Shaping a minibinder for a zonular occludens toxin domain-containing protein

The target, from the Terrabacteria group: MHIIGVQGGYGNGKTFTSVVKAHQWAAASGAKLFANFPLRGAYLFDHYTDWYRVADVHGSVIIFDESQTNFDSRTWGANGQIIMTQVINYVRKLNSLIMFVLPSFQNVDTRIRQITDVLIDCHKSRSGTIVNYVYDFQDKQYGDKGRLLNTWAMPKAAQKKVHDLKLYSTHSMVHKFPTPPPNKVDGFFKELDKRHQAALERHYGKQYLTIETLDKEELNIYEYAAM

The starting binder, 79 residues long: MPSRKEINREFLQLFREFLKEFLGDSQSDEIFDRLKNVPSFNEFLTALFKLNEELFFLFVDKYDDLLNFFFDDFFDFFR

Predicted complex (target, then binder):
């Protein structure tokens, strides 16, 4: 389980980068793709019960675009922040790569930043080449962004080829990700746990789970960051 | 997935000419010598960025078309 921040100014390609990388990672692993906006090849994530669909699969890549509207500490009430933190801490048990896409990762709730593994810092050159700096976010001895792991470059012609696939629209509505209502929180986590255990049993079998089997089949962002 | 594309002699000659365009001969030779043996394109970009961020941006701006040669692997996932 890994949490990935994707930041950049408007027009610097953070949504584009997220879509490209999520599709690459899903294709390479067989993981199911989810997004909080219409995305070709992805399940739409627009309700808190969509976590049940994530729990039912073993292996998912999830894009939360415009995360400043759902996960910014300045936009949550005290109860909303508590419930959201509980949701995020639970979903860390799932075999998922979760991408939070927003202009500045500093605006994400501190509790999410504390568990973020990788930061992708998106830039665009003067001529329009998208450039991504990929950091090990927790390795703070190298600075506030962490240790640089890799750089990616996405040339203009490749950007056009991806846009011609019509995977998503820049006019798409980004769905607000609701938390469960307070009176449904306990039932929500019980159902998640049931579905997660059932998915593990379908994937590994009840009696023969091993550490080697689990490690082999879990998504690992550090392997993809070296790509 | 590591880059399938390796740096070749033609790329290095182009990079050397690029360095001479923006730097003096001595500084160009120093940077070229540090980067000429980097085995993959992704490692080359990362090393260039670490050495000089402004040169990195000038390089990607000038040779965006060349970068397409190193990006082709993405589209195999959509077929």
């Amino acid at each position: 389980m890994h949490i990935i921040g994707v930041q950049g100014g408007y027009g610097n390609g953070k949504t584009f980068t997220s879509v490209v990388k999520a599709h690459q990672w899903a294709a390479a692993s067989g993981a199911k793709l989810f997004a909080n906006f219409p995305l070709r090849g992805a399940y739409l994530f627009d309700h808190y019960t969509d976590w049940y669909r994530v729990a039912d699969v073993h292996g998912s890549v999830i894009i939360f675009d415009e995360s400043q509207t759902n996960f910014d500490s300045r936009t949550w009430g005290a109860n909303g922040q508590i419930i959201m933190t509980q949701v995020i801490n639970y979903v860390r048990k799932l075999n998922s790569l979760i991408m939070f896409v927003l202009p500045s990762f500093q605006n994400v709730d501190t509790r999410i930043r504390q568990i973020t593994d990788v930061l992708i810092d998106c830039h665009k050159s003067r001529s329009g080449t998208i450039v991504n700096y990929v950091y090990d976010f927790q390795d703070k001895q190298y600075g506030d962004k962490g240790r640089l792991l890799n750089t990616w470059a996405m040339p203009k012609a490749a950007q056009k080829k991806v846009h011609d696939l019509k995977l998503y629209s820049t006019h798409s509505m980004v769905h607000k990700f609701p938390t469960p209502p307070p009176n449904k929180v306990d039932g929500f986590f019980k159902e998640l746990d049931k579905r997660h255990q059932a998915a593990l049993e379908r994937h590994y079998g009840k009696q023969y789970l091993t550490i080697e089997t689990l490690d082999k089949e879990e998504l690992n962002i550090y392997e993809y960051a070296a790509m | 997935m590591p880059s399938r594309k390796e740096i070749n002699r033609e790329f290095l000659q182009l990079f050397r000419e690029f360095l001479k365009e923006f730097l003096g001969d001595s500084q160009s030779d120093e940077i070229f010598d540090r980067l000429k043996n980097v085995p993959s394109f992704n490692e080359f970009l990362t090393a260039l960025f670490k050495l000089n961020e402004e040169l990195f941006f000038l390089f990607v701006d000038k040779y965006d078309d060349l970068l397409n040669f190193f990006f082709d692997d993405f589209f195999d996932f959509f077929r």

The binder's third and fourth helices cover target strands bearing Val131, Tyr133, Leu148 and Thr151, loops around Ser127 and Pro155, and helices bearing His23 and Leu165. Nothing here has been made or assayed; all structures and outcomes are computed. Each variant is built on the baseline, the best design so far, and every replacement is in the binder.

Problem: What happens when F49N in helix 3 is combined with F74L in helix 4?

Solution: The variant outperforms the start in silico and becomes the baseline. Phe49 lay against target Tyr133 and Leu148; Asn49 hydrogen-bonds to Tyr133, as binder Glu53 now does too. The smaller Leu74 trades target Val20, Gln24 and Val162 for Met154. Polar partners may suit the tyrosine's hydroxyl, but neither replacement can be credited alone.

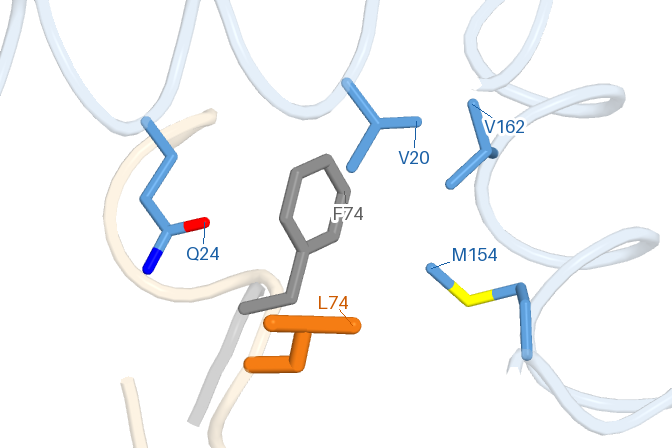
F74L near target Val20, Gln24, Met154 and Val162, with the old side chain gray, the new one orange and target residues blue. Only one of the repeated predictions is pictured each time, with dashes for its possible hydrogen bonds; some don't hold up in repeat predictions, and the text doesn't count them.

Problem: How do L45V in helix 3 and F56E in helix 4 fare together?

Solution: They come out far behind in the prediction, with no reliable binding pose. Leu45 only grazed target Thr151 and Ala153, while Phe56 rested on Val131 and Thr151. Burying a charge there could be costly, though the shorter valine may also contribute.

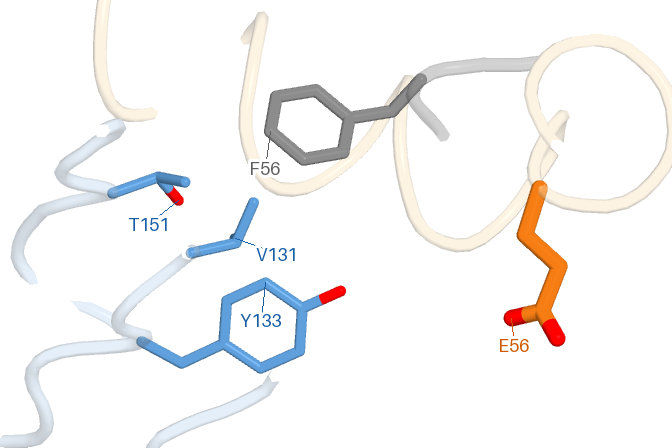
F56E, overlaid on the baseline pose, near target Val131, Tyr133 and Thr151.

Problem: What does N42D do in helix 3?

Solution: The prediction is essentially unchanged, and the baseline stays. Like the asparagine, Asp42 only brushes the target around Asn150 and Thr151, which may be why its charge matters little.

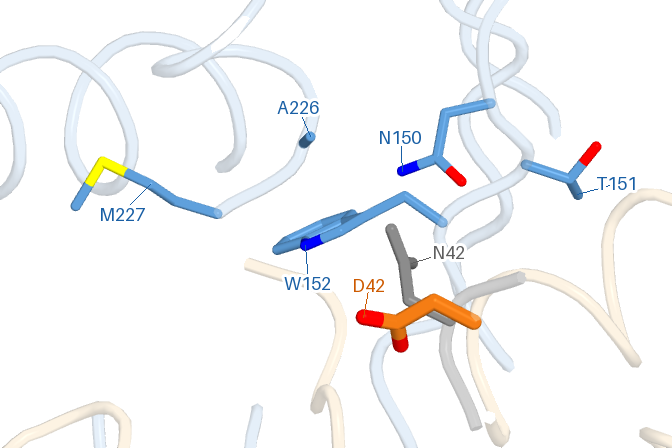
N42D near target Asn150, Thr151 and Trp152.

Problem: What about E53L with L67Y, both in helix 4?

Solution: The modelled interface deteriorates sharply, leaving the binder's placement uncertain. Leucine cannot make Glu53's hydrogen bond to target Tyr133, and tyrosine adds bulk where Leu67 met target Pro155. Either could be responsible.

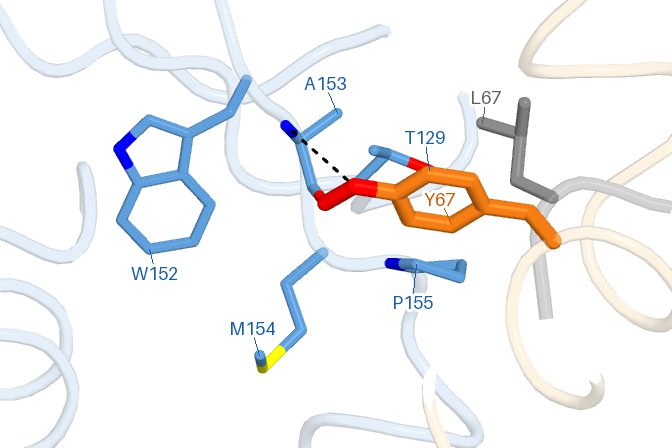
L67Y near target Ala153, Met154 and Pro155.

Problem: What is the effect of E53I alone?

Solution: It underperforms in silico and yields no dependable pose. Glu53 both leaned on target Tyr133 and hydrogen-bonded to it. Isoleucine offers only hydrocarbon, so the polar partner seems to matter.

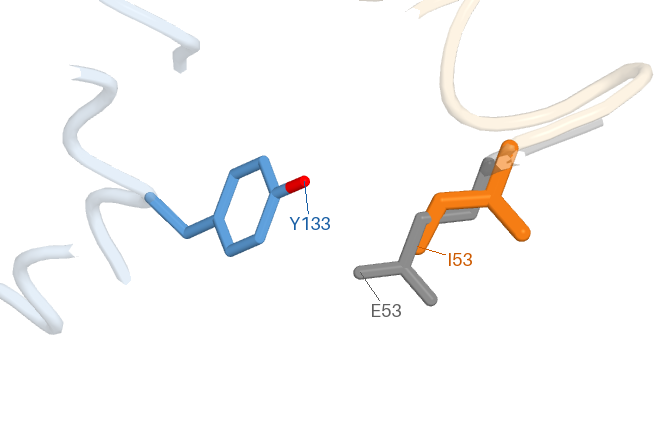
E53I beside target Tyr133.

Problem: How does N49R affect helix 3?

Solution: This replacement is expected to help, and it joins the baseline. Arg49 lies against target Tyr133 without the asparagine's hydrogen bond. Nearby, binder Leu45 settles on target Thr151, and binder Thr46 regains a hydrogen bond to it. A long side chain with a water-friendly tip may let the helix seat better.

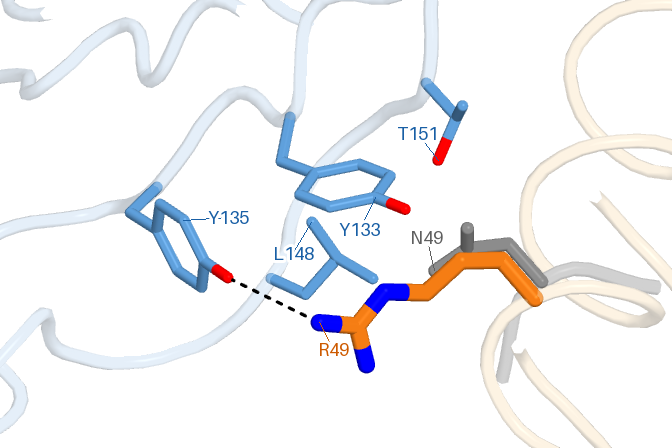
N49R near target Tyr133, Tyr135, Leu148 and Thr151.

Problem: What follows from F71W in helix 4?

Solution: The modelled interface improves, making this the new baseline. Trp71 keeps the phenylalanine's contacts with target Met154, Pro155 and Ala158, extends to Ala153 and hydrogen-bonds to its backbone. The larger ring and its NH, which phenylalanine lacks, plausibly explain the gain. Binder Asp64 also forms a salt bridge with target Lys156.

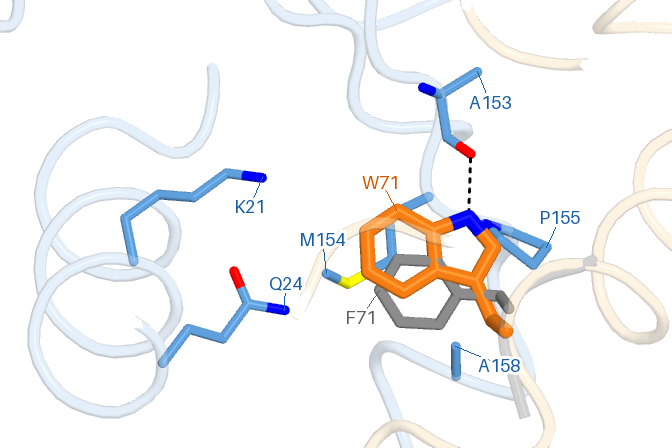
F71W near target Ala153, Met154, Pro155 and Ala158.

Problem: How does F78L fare at the end of helix 4?

Solution: It comes out level in the prediction and is not kept. Leucine reaches the same target His23, Leu165 and Leu167 as phenylalanine, suggesting that this patch needs a nonpolar group but not necessarily a ring.

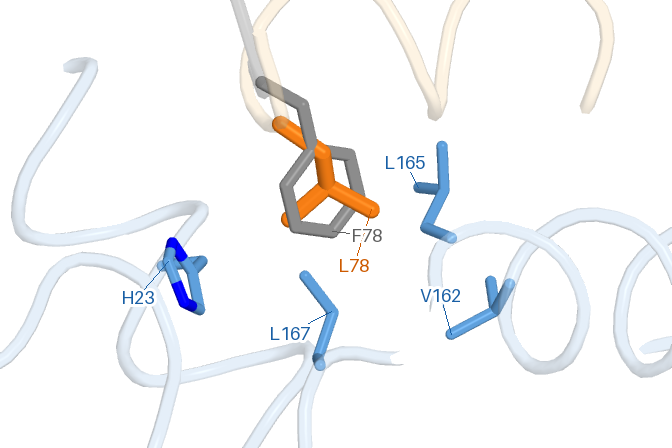
F78L near target His23, Leu165 and Leu167.

Problem: What does R49F, a return to the starting residue, do?

Solution: It is expected to hurt badly. Phe49 adds target Leu148 to the Tyr133 contact that arginine made, but binder Glu53 loses its hydrogen bond to Tyr133 and binder Leu45 leaves target Thr151. The ring may disturb its neighbours more than its extra contact repays.

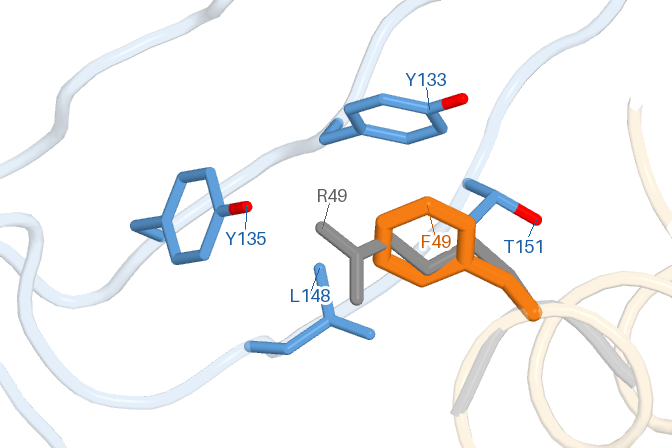
R49F near target Tyr133, Tyr135 and Leu148.

Problem: What happens with E53R in helix 4?

Solution: The variant underperforms by a wide margin in silico. Arg53 gives up the glutamate's hold on target Tyr133 and merely skims His123. Since isoleucine also falls behind, the site appears to want glutamate's reach and hydrogen-bond acceptor, rather than just any polar group.

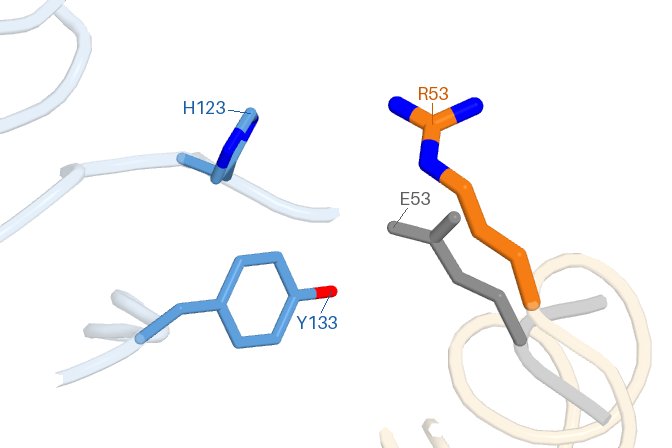
E53R near target His123 and Tyr133.

Problem: How does helix 4 respond to D64Y?

Solution: The modelled interface deteriorates severely, and no trustworthy pose emerges. Asp64 sat against target Pro155, hydrogen-bonded to Thr129 and the Lys156 backbone, and paired with the lysine's charge. Tyrosine removes that acid and may be too bulky for the spot.

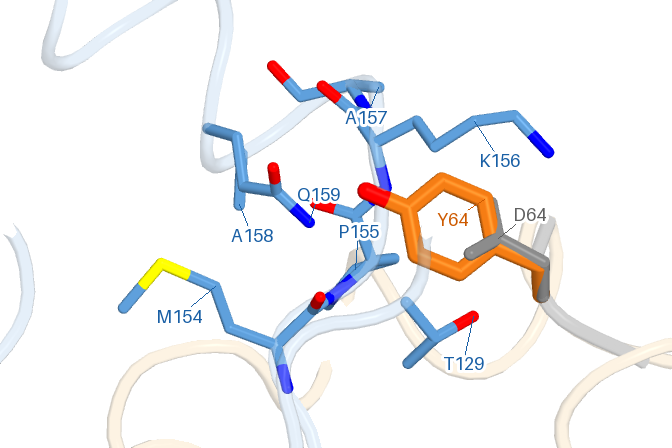
D64Y, overlaid on the baseline pose, near target Thr129, Pro155 and Lys156.

Problem: What does D64Q do at the same position?

Solution: It roughly ties in silico, so Asp64 stays. Glutamine rests on target Ser127 and Pro155 without the aspartate's hydrogen bonds or salt bridge. Those bonds therefore look dispensable, making size or shape the likelier trouble with tyrosine.

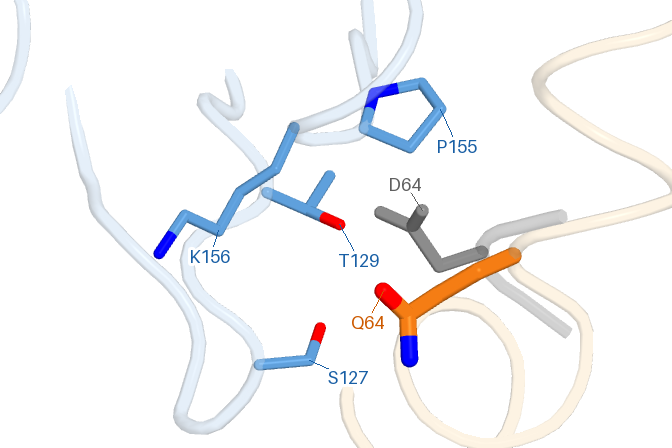
D64Q near target Ser127, Thr129, Pro155 and Lys156.

Problem: What is the effect of L45K in helix 3?

Solution: It comes out far behind, with the predicted pose left in doubt. Leu45 lay on target Thr151. Lysine brings a charge that may be hard to hydrate there, and leucine may also help hold the binder's own helices together.

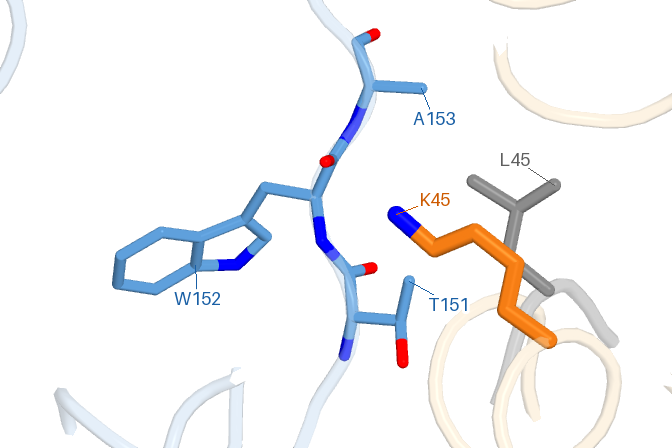
L45K, overlaid on the baseline pose, near target Thr151, Trp152 and Ala153.

Problem: What if L45K is paired with N68L in helix 4?

Solution: The pair is expected to hurt greatly, again without a settled pose. Asn68 touched target Pro155 and hydrogen-bonded to the Ala158 backbone, a bond leucine's side chain cannot make. L45K is already damaging alone, so the effect of N68L remains unknown.

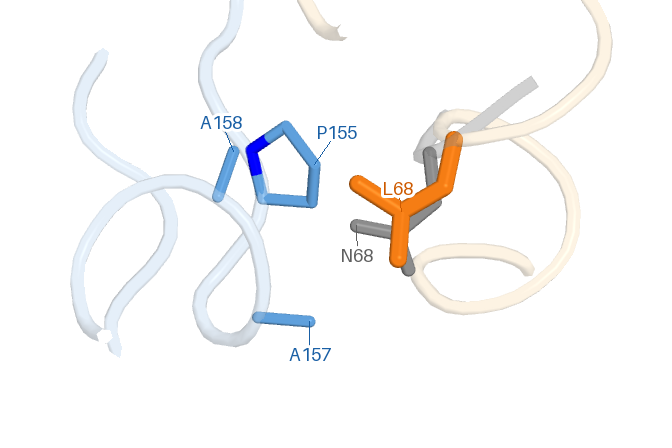
N68L, overlaid on the baseline pose, near target Pro155, Ala157 and Ala158.

Problem: How does N42D in helix 3 combine with F57M in helix 4?

Solution: The modelled interface holds about steady, and the baseline is retained. Asp42 loosens the asparagine's contact with target Asn150. Met57 keeps the phenylalanine's contacts with target Ser125 and Val131 but loses Tyr133, while binder Arg49 gains a hydrogen bond to target Tyr135. A flexible nonpolar side chain seems an adequate stand-in.

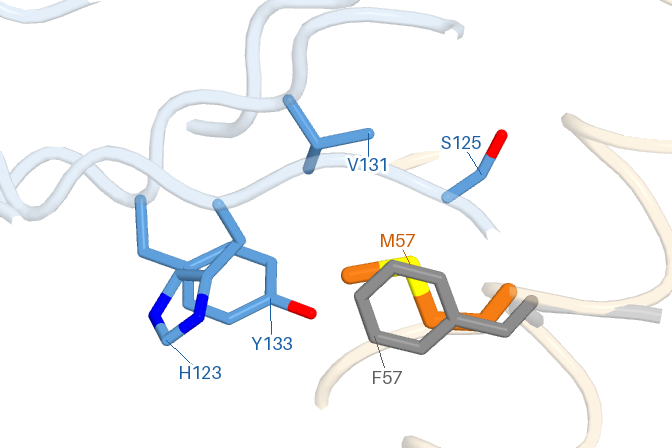
F57M near target Ser125, Val131 and Tyr133.

Problem: What does F69Q do in helix 4?

Solution: It outperforms the baseline in silico and is carried forward. Neither residue touches the target consistently, and the small shifts elsewhere do not explain the gain. A polar side chain may simply suit this part of the binder.

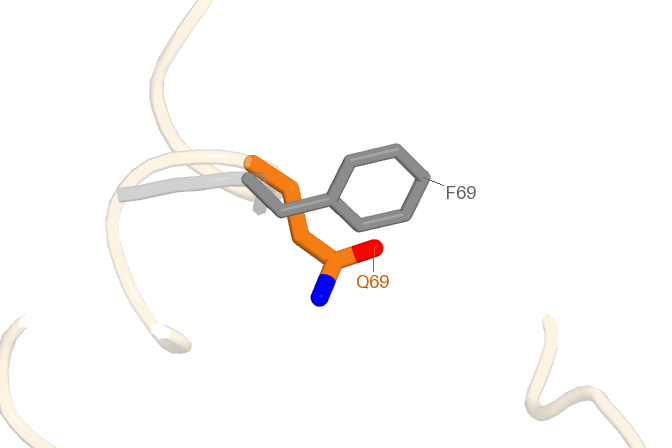
F69Q, with no target residue close enough to be drawn.

Problem: What comes of D61Q with F75Y, both in helix 4?

Solution: The variant underperforms heavily in silico and cannot be placed with confidence. Asp61 hydrogen-bonded to target Ser125 and Ser127 and to the backbone of Arg126 and Ser127; the longer, neutral glutamine may not fit that loop. Tyrosine adds a hydroxyl where Phe75 met target Lys161 and Leu165. Their effects cannot be separated.

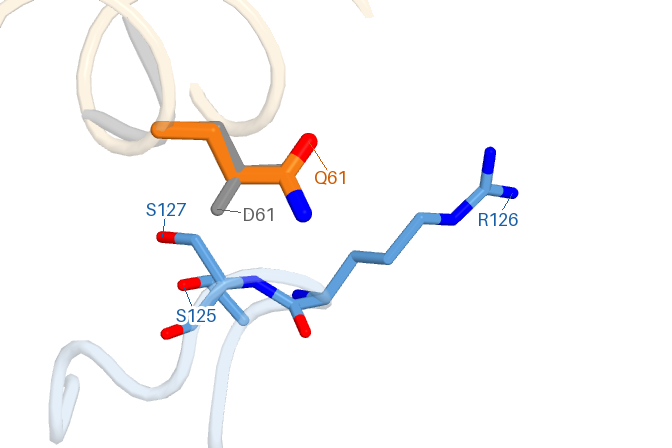
D61Q, overlaid on the baseline pose, near target Ser125, Arg126 and Ser127.

Problem: How do D61S and F77Y, also in helix 4, fare?

Solution: They come out far behind in the prediction, with no convincing pose. Serine may be too short to replace Asp61 in the target loop, and tyrosine adds a hydroxyl where Phe77 lay on target Gln24 and Ala27. Losing Asp61 is common to this variant and the previous one, which makes it a suspect without proving the case.

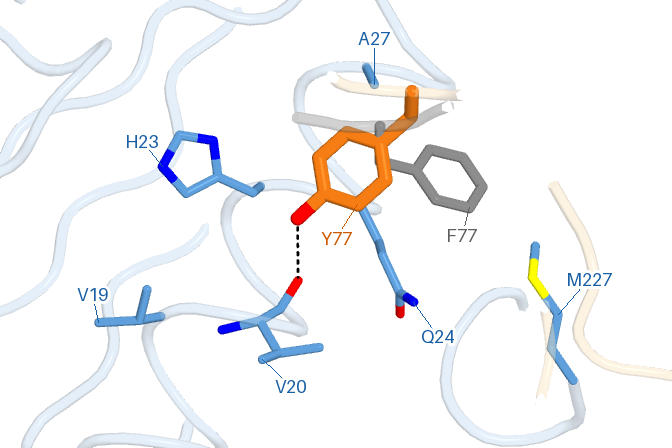
F77Y near target His23, Gln24 and Ala27.

The best design overall carries F49R, F69Q, F71W and F74L. It far outperforms the start in silico, and its interface is predicted with confidence.

Its sequence: MPSRKEINREFLQLFREFLKEFLGDSQSDEIFDRLKNVPSFNEFLTALRKLNEELFFLFVDKYDDLLNQFWDDLFDFFR

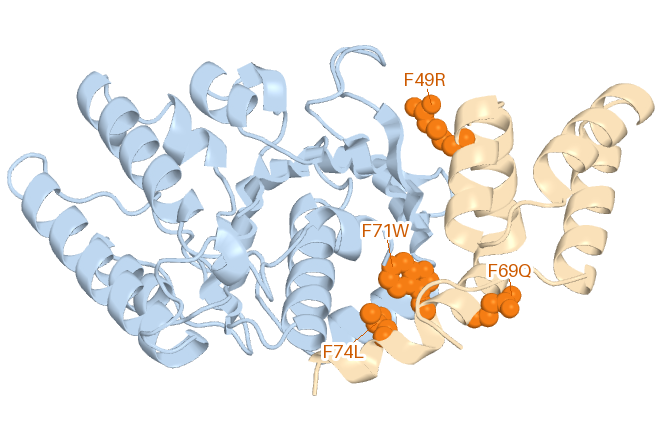
The final complex, with the target pale blue, the binder pale orange and the side chains that differ from the start as orange spheres.

Along the target's strands, the predictions favor binder Arg49 and Glu53 beside Tyr133, Leu45 on Thr151, and nonpolar side chains at 56 and 57 over Val131. At the target's loops, they favor Trp71 against Ala153 and Pro155 and a modest polar residue at 64. Asp61 at the Ser127 loop and Phe56 look worth keeping, though both are replaced only alongside other changes. Nonpolar residues at binder positions 74, 75, 77 and 78 cover the target's helices, with leucine sufficient at 78, and glutamine is preferred to phenylalanine at 69, off the interface.

The predictions argue against lysine at binder position 45, phenylalanine at 49, isoleucine or arginine at 53, and tyrosine at 64.